# Nanobody replacements against a probable zinc-binding domain-containing protein

Target, a probable zinc-binding domain-containing protein: MSTGGHSVSYQDKTIKCRDCGQDFVFSASEQQFFAEKGFTNEPKRCPTCRRAKRDSTSSAQGNQRTW

Starting nanobody (VHH), numbered sequentially like the target: QVQLVESGGGLVQPGGSLRLSCAASGSTNRRIEDGWYRQAPGKQRELVAHIDSNGNTRYADSVKGRFTISRDNAKNTVYLQMNSLKPEDTAVYYCNELRYWVDDDGEYDGDYEESWGQGTQVTVSS

In silico complex, binder last:
Amino acid sequence: MSTGGHSVSYQDKTIKCRDCGQDFVFSASEQQFFAEKGFTNEPKRCPTCRRAKRDSTSSAQGNQRTW
Amino acid sequence: QVQLVESGGGLVQPGGSLRLSCAASGSTNRRIEDGWYRQAPGKQRELVAHIDSNGNTRYADSVKGRFTISRDNAKNTVYLQMNSLKPEDTAVYYCNELRYWVDDDGEYDGDYEESWGQGTQVTVSS
Repeated sequence: MSTGGHSVSYQDKTIKCRDCGQDFVFSASEQQFFAEKGFTNEPKRCPTCRRAKRDSTSSAQGNQRTW
Repeated sequence: QVQLVESGGGLVQPGGSLRLSCAASGSTNRRIEDGWYRQAPGKQRELVAHIDSNGNTRYADSVKGRFTISRDNAKNTVYLQMNSLKPEDTAVYYCNELRYWVDDDGEYDGDYEESWGQGTQVTVSS
């Protein structure tokens, strides 16, 4: 039985941001993190747009519970 | 910000039991993973038990069969039940929570947030 944990080689890939249309890199390190956590998706937004969306959402009561 | 508060540590005799609690305050509308780590004097911090967002658990070999991690989502609290305690379990125990941000579709957006408690001392000695 394979126990996993073997080195897996990823290559950086370029993704077009859904919000701004700019290319951003989905790095090898990020791909490894997704695999370790079992996420099968890829990021849809560049880091800048992710943060901007969270900043605008953090002042609203969307689907998040807040204290 | 999410704050984590540990409780339940103390002094216990070998063979005894303790239950640690880690209460979280803050948002829960994210995918969450929780863990217990420990650090004995002069040693590196080590993972003791982990529970992922789906409820799957894993344990360090040295504690398998004796420790159980569990989570009560209604109380935003994670527990570590420690049975059959040994002197080598003496350490400061820290809880850890990893939270993932999600996008409009409910999928991981690429960013995460991590929090640590301040620790609770567990001492196993007669």

All structures and binding changes described here are computed predictions, not laboratory measurements.

## CDR1 and the contacts with the target helices

Step 1, N29H/D111Q, ranks worse than the starting design. Binder Asp111 in CDR3 forms salt bridges with target Arg50 and Arg54, whereas Asn29 in CDR1 only grazes the target. The variant has no reliable pose. Removing the negative charge is a plausible cause, but the two replacements are not separated.

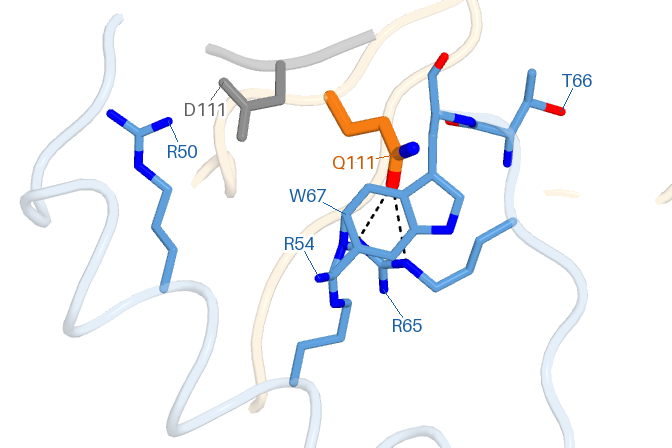
D111Q near target Arg50 and Arg54, with the old side chain gray, the new one orange and target residues blue. These views use one predicted model apiece and draw its polar contacts as dashes; the discussion ignores those that don't recur across predictions.

In step 2, E33L raises predicted affinity and becomes the parent sequence. This CDR1 position exchanges a salt bridge with target Lys37 for packing against it. The pose shifts: binder His50 also packs on that lysine, and framework Tyr37 gains hydrogen bonds to target Glu36 and Lys37. Leucine may suit the lysine's hydrocarbon stem while leaving its amine free for other partners.

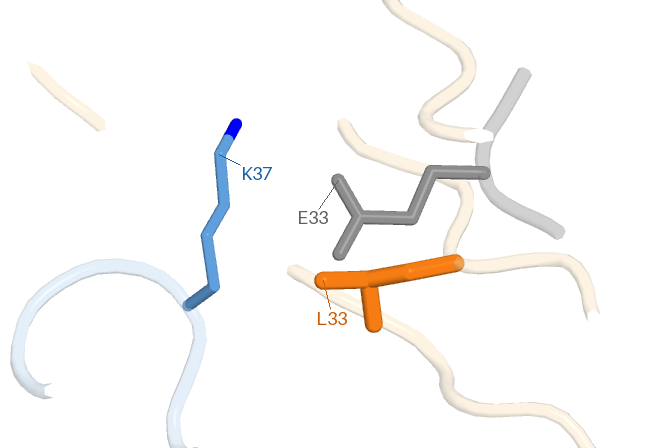
E33L beside target Lys37.

## CDR3 around target Phe39

Step 3, Y100V, is less likely to bind, by the model. Valine still contacts target Phe39, as tyrosine does, but the pose moves. Despite some new packing elsewhere, binder Tyr37 loses its hydrogen bond to target Glu36, and binder Asp104 its salt bridge to target Arg45. The larger tyrosine may help position the loop.

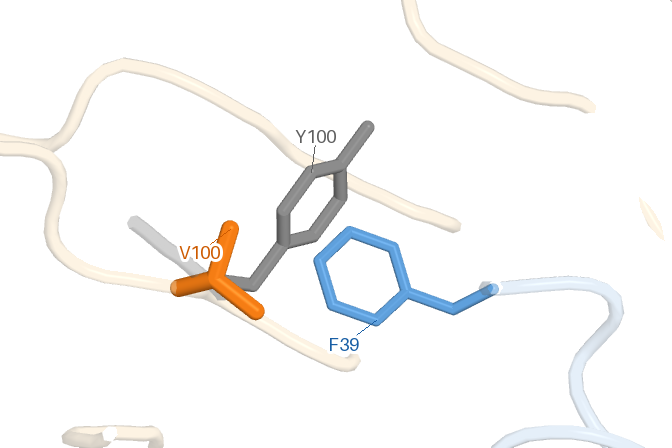
Y100V beside target Phe39, with the old binder laid onto the new pose.

L98D, in step 4, is predicted to be severely damaging. Binder Leu98 rests against target Phe33, Lys37 and Phe39, and with aspartate the model cannot place the nanobody with confidence. A carboxylate is probably costly to bury between aromatic rings, even with a lysine nearby.

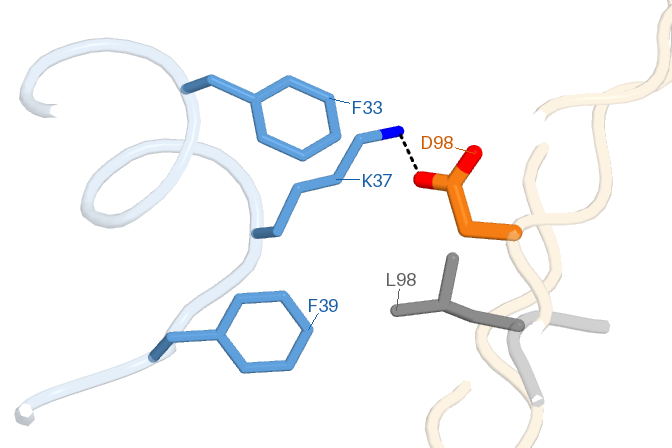
L98D with target Phe33, Lys37 and Phe39.

Step 5 combines Y100W/G110L/D111K and ranks far worse. It enlarges the ring at target Phe39, adds bulk where glycine skims target Phe34 and Arg50, and reverses the charge facing target Arg50 and Arg54. No dependable pose results. Charge repulsion is a likely contributor, although crowding could also matter.

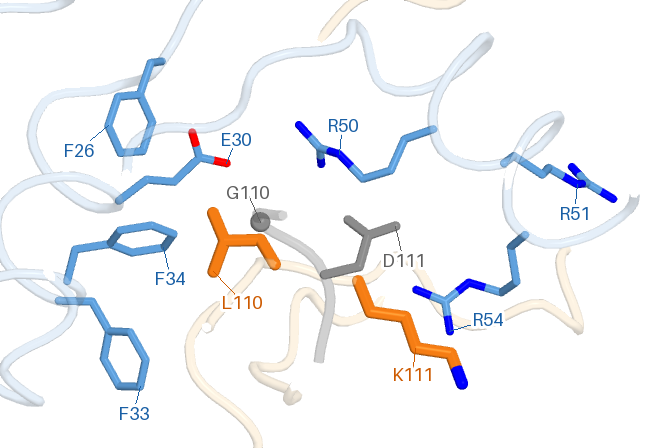
D111K and G110L near target Phe34, Arg50 and Arg54.

With N29S/Y100F in step 6, predicted affinity is much lower and the pose is again uncertain. Binder Asn29 only brushes the target's C-terminal segment, and phenylalanine retains the ring that meets target Phe39. The parent's contacts do not explain so large a loss.

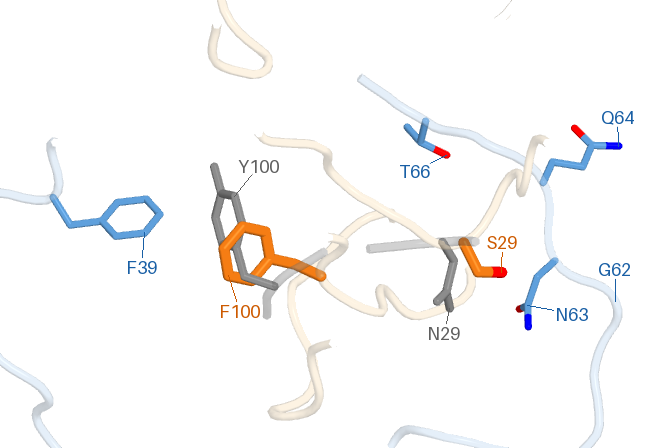
N29S and Y100F with target Phe39, Asn63, Gln64 and Thr66, the variant laid onto the earlier pose.

## CDR3 across the basic and aromatic surfaces

Step 7, D104T/Y108F/G110R, ranks worse. Binder position 104 gives up salt bridges to target Arg45 and Lys53. Binder Phe108 keeps the packing on target Phe33, Phe34 and Phe39, but not the backbone hydrogen bond to Asn41. The new Arg110 pairs with target Glu30, while binder Asp109 and Asp111 lose polar contacts with target Arg50. The one new ion pair apparently fails to offset these losses.

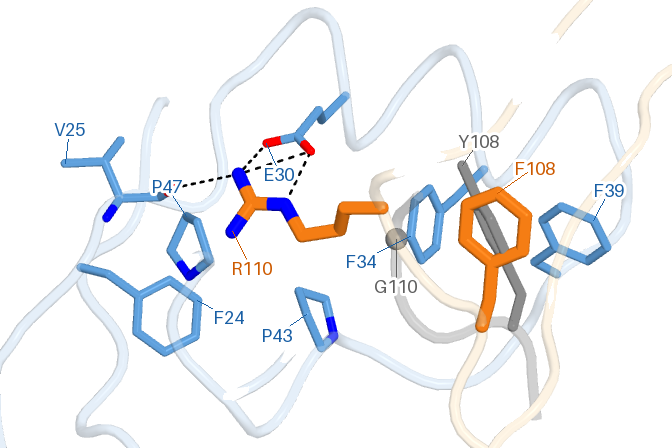
Y108F and G110R near target Glu30, Phe34, Phe39 and Pro43.

In step 8, D103F lowers predicted affinity. The aspartate's salt bridge with target Lys44 gives way to phenylalanine packing on target Arg45 and Lys53. Neighboring binder Asp104 also loses its bridge to that arginine, suggesting that this basic patch is better matched by charge than by a ring.

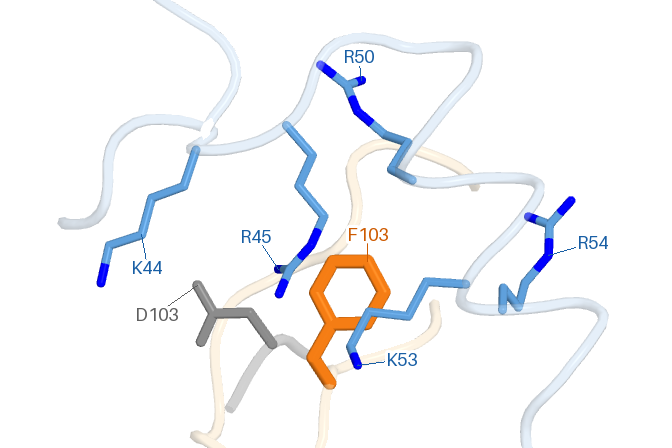
D103F among target Lys44, Arg45 and Lys53.

L98F, step 9, makes binding less likely, by the model. The ring touches target Phe33 and Phe39 but no longer Lys37. As the pose shifts, binder Asp103 trades target Lys44 for Arg18 and Arg45, and binder Tyr37 loses its bond to target Glu36. Together with L98D, this suggests that the site needs both hydrophobicity and a leucine-like shape.

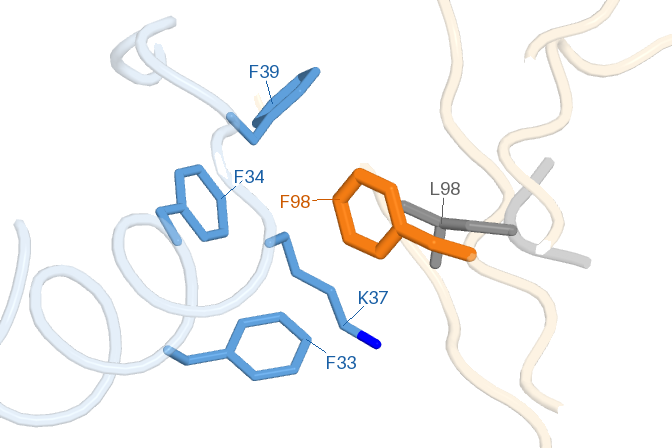
L98F with target Phe33, Phe34, Lys37 and Phe39.

## CDR1 and the neighboring CDR3 contacts

Step 10, L33R, ranks far worse. Binder Leu33 packs on target Lys37, whereas the arginine variant has no trustworthy pose. Repulsion between positive charges is a reasonable inference. Of the three side chains tried here, the nonpolar one ranks above both charged ones.

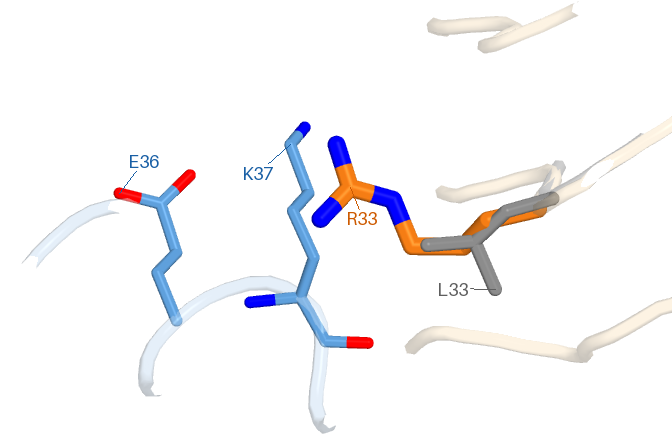
L33R near target Glu36 and Lys37, with the variant laid onto the earlier pose.

In step 11, I32T/D34M/Y108F is predicted to be advantageous and becomes the parent sequence. The pose shifts, and the two CDR1 positions, previously against or near target Trp67, make no stable target contact. Binder Phe108 preserves both the packing on the three target phenylalanines and the backbone hydrogen bond to target Asn41. The tyrosine hydroxyl thus seems dispensable, but the gain cannot be assigned to one replacement.

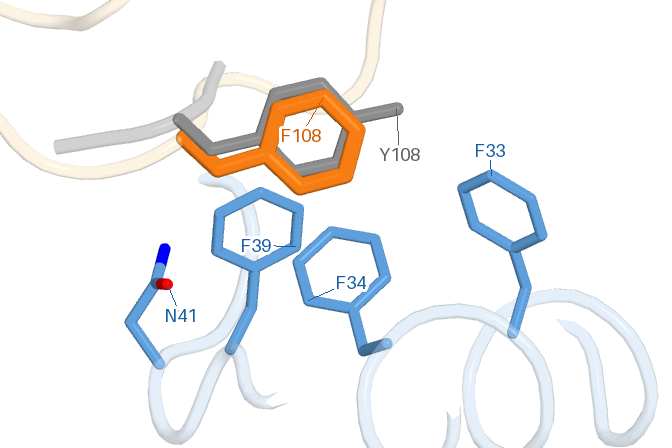
Y108F with target Phe33, Phe34, Phe39 and Asn41.

D105S/F108I/Y112P, step 12, sharply lowers predicted affinity. Binder Ser105 cannot maintain the salt bridge to target Lys44, and Ile108 reaches target Phe34 and Phe39 but not Phe33. Binder Pro112 still packs on target Phe33, and some contacts appear elsewhere. Lost charge, reduced aromatic coverage and proline's backbone constraint may each contribute.

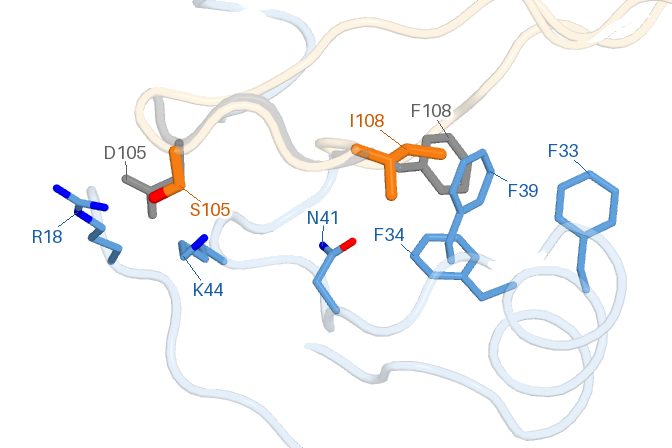
F108I and D105S near target Phe33, Phe34, Phe39 and Lys44.

Step 13, D103S/E107Q/G110H, is much less likely to bind, by the model. Binder positions 103 and 107 both lose salt bridges to target Lys44. The new His110 packs on target Phe34, Asn41, Glu42, Pro43 and Arg50 and forms hydrogen bonds. However, the pose moves, binder Phe108 leaves target Phe33, and binder Arg30 approaches the like-charged target Arg54. The added contacts apparently do not compensate.

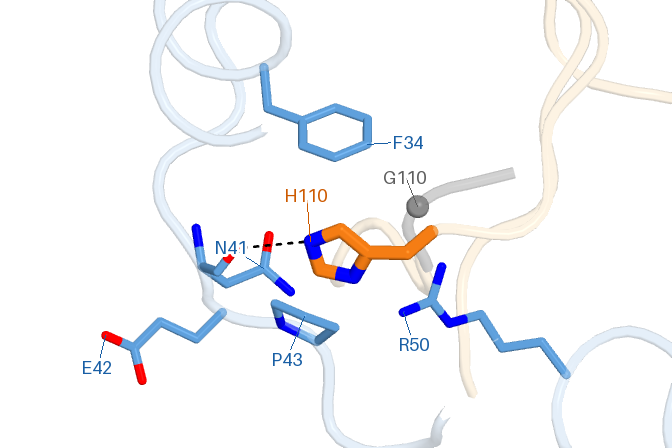
G110H among target Phe34, Asn41, Glu42, Pro43 and Arg50.

Step 14, R31P/Y112G, ranks better and is carried forward as the parent sequence. Binder position 31 has no lasting target contact before or after, and glycine gives up the tyrosine's packing on target Phe33. Elsewhere, binder Tyr37, Arg58 and Asp103 gain packing on target Glu36, Gly38 and Lys44, respectively, while binder Leu98 leaves target Lys37. The benefit may be indirect, through loop shape or reduced positive charge.

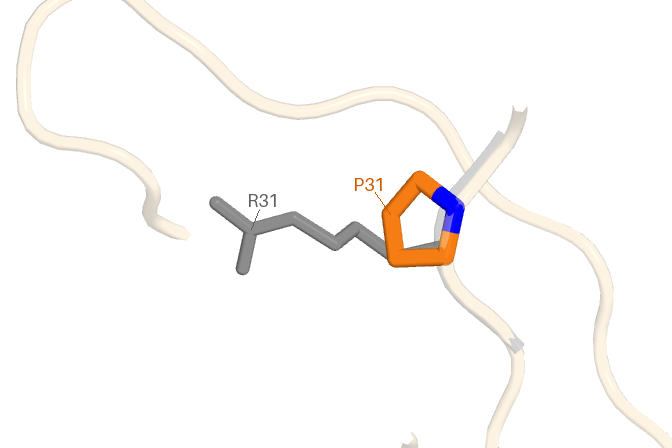
R31P, with no target residue close enough to be drawn.

## CDR3 facing the target arginines

In step 15, Y100L/W101T/D104G is predicted to be strongly damaging. Binder Leu100 and Thr101 still touch target Phe39 and Arg54, respectively, with smaller side chains. Glycine at 104 abolishes salt bridges to target Arg18, Arg45 and Lys53. This is the most visible loss, though its effect is not isolated.

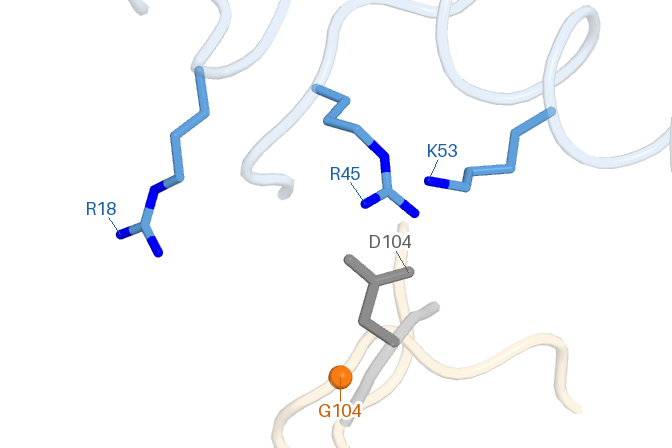
D104G with target Arg18, Arg45 and Lys53.

For D109S/E114D, step 16, predicted affinity is far lower. Binder Asp109 bridges to target Arg54 and makes a backbone hydrogen bond to Arg50, whereas serine makes only glancing contact. The shorter binder Asp114 packs on target Phe33 instead of pairing with Lys37. The pose shifts and binder Tyr37 loses its hydrogen bonds, suggesting that one or both original acids help seat the nanobody.

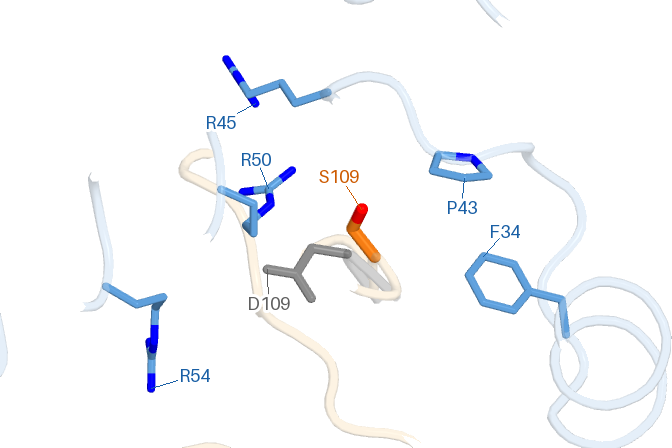
D109S near target Pro43, Arg50 and Arg54.

Step 17, D111Y, ranks far worse. Tyrosine cannot reproduce the aspartate's salt bridges to target Arg50 and Arg54, and no well-defined pose remains. This single replacement, consistent with the glutamine and lysine variants, points to a need for a small acidic side chain.

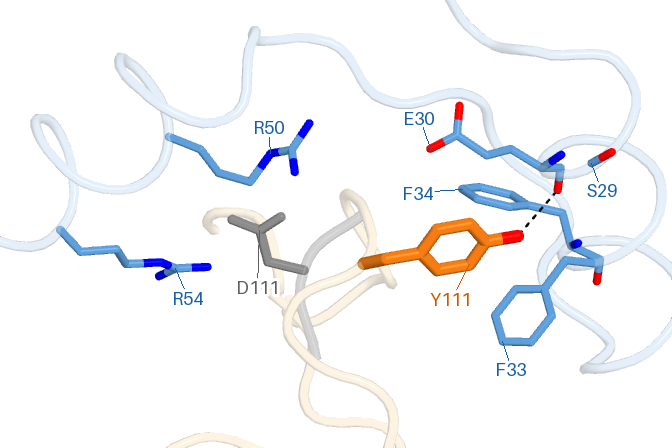
D111Y near target Arg50 and Arg54.

## The resulting interface

The best design comes from step 14 and carries R31P/I32T/E33L/D34M/Y108F/Y112G. It ranks far better than the start, and its predicted interface is moderately confident.

Final nanobody: QVQLVESGGGLVQPGGSLRLSCAASGSTNRPTLMGWYRQAPGKQRELVAHIDSNGNTRYADSVKGRFTISRDNAKNTVYLQMNSLKPEDTAVYYCNELRYWVDDDGEFDGDGEESWGQGTQVTVSS

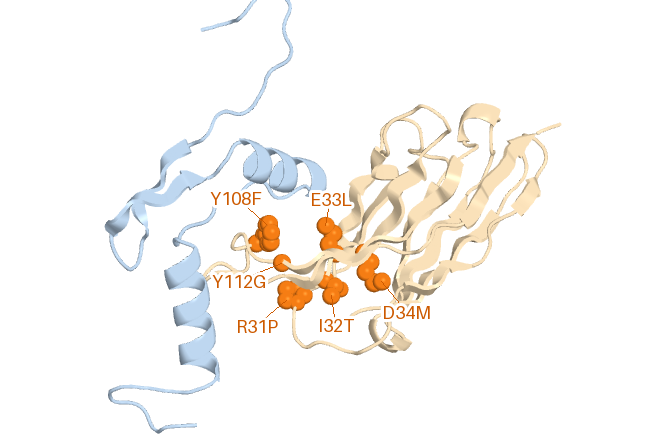
The final complex, with the target pale blue, the binder pale orange and side chains that differ from the start as orange spheres.

The predictions favor an acidic CDR3 with a hydrophobic center. Binder Asp109 and Asp111 meet the target helix bearing Arg50 and Arg54, where binder Trp101 also packs. Binder Asp103, Asp104, Asp105 and Glu107 engage target Arg18, Lys44, Arg45 and Lys53. Among these acids, only Asp103 and Asp111 are supported by single replacements.

On the target's Phe33, Phe34 and Phe39 patch, the model favors binder leucine at 98, tyrosine at 100 and an aromatic ring at 108. Target Lys37 is best served by packing from binder Leu33, with polar contacts from binder Tyr37, His50, Asn96 and Glu114.

The predictions argue against removing the CDR3 acids, placing arginine at binder position 33, putting aspartate or phenylalanine at 98, or shrinking 100 to valine. Larger residues at binder Gly110 also warrant caution, although they appear only in combination with other replacements.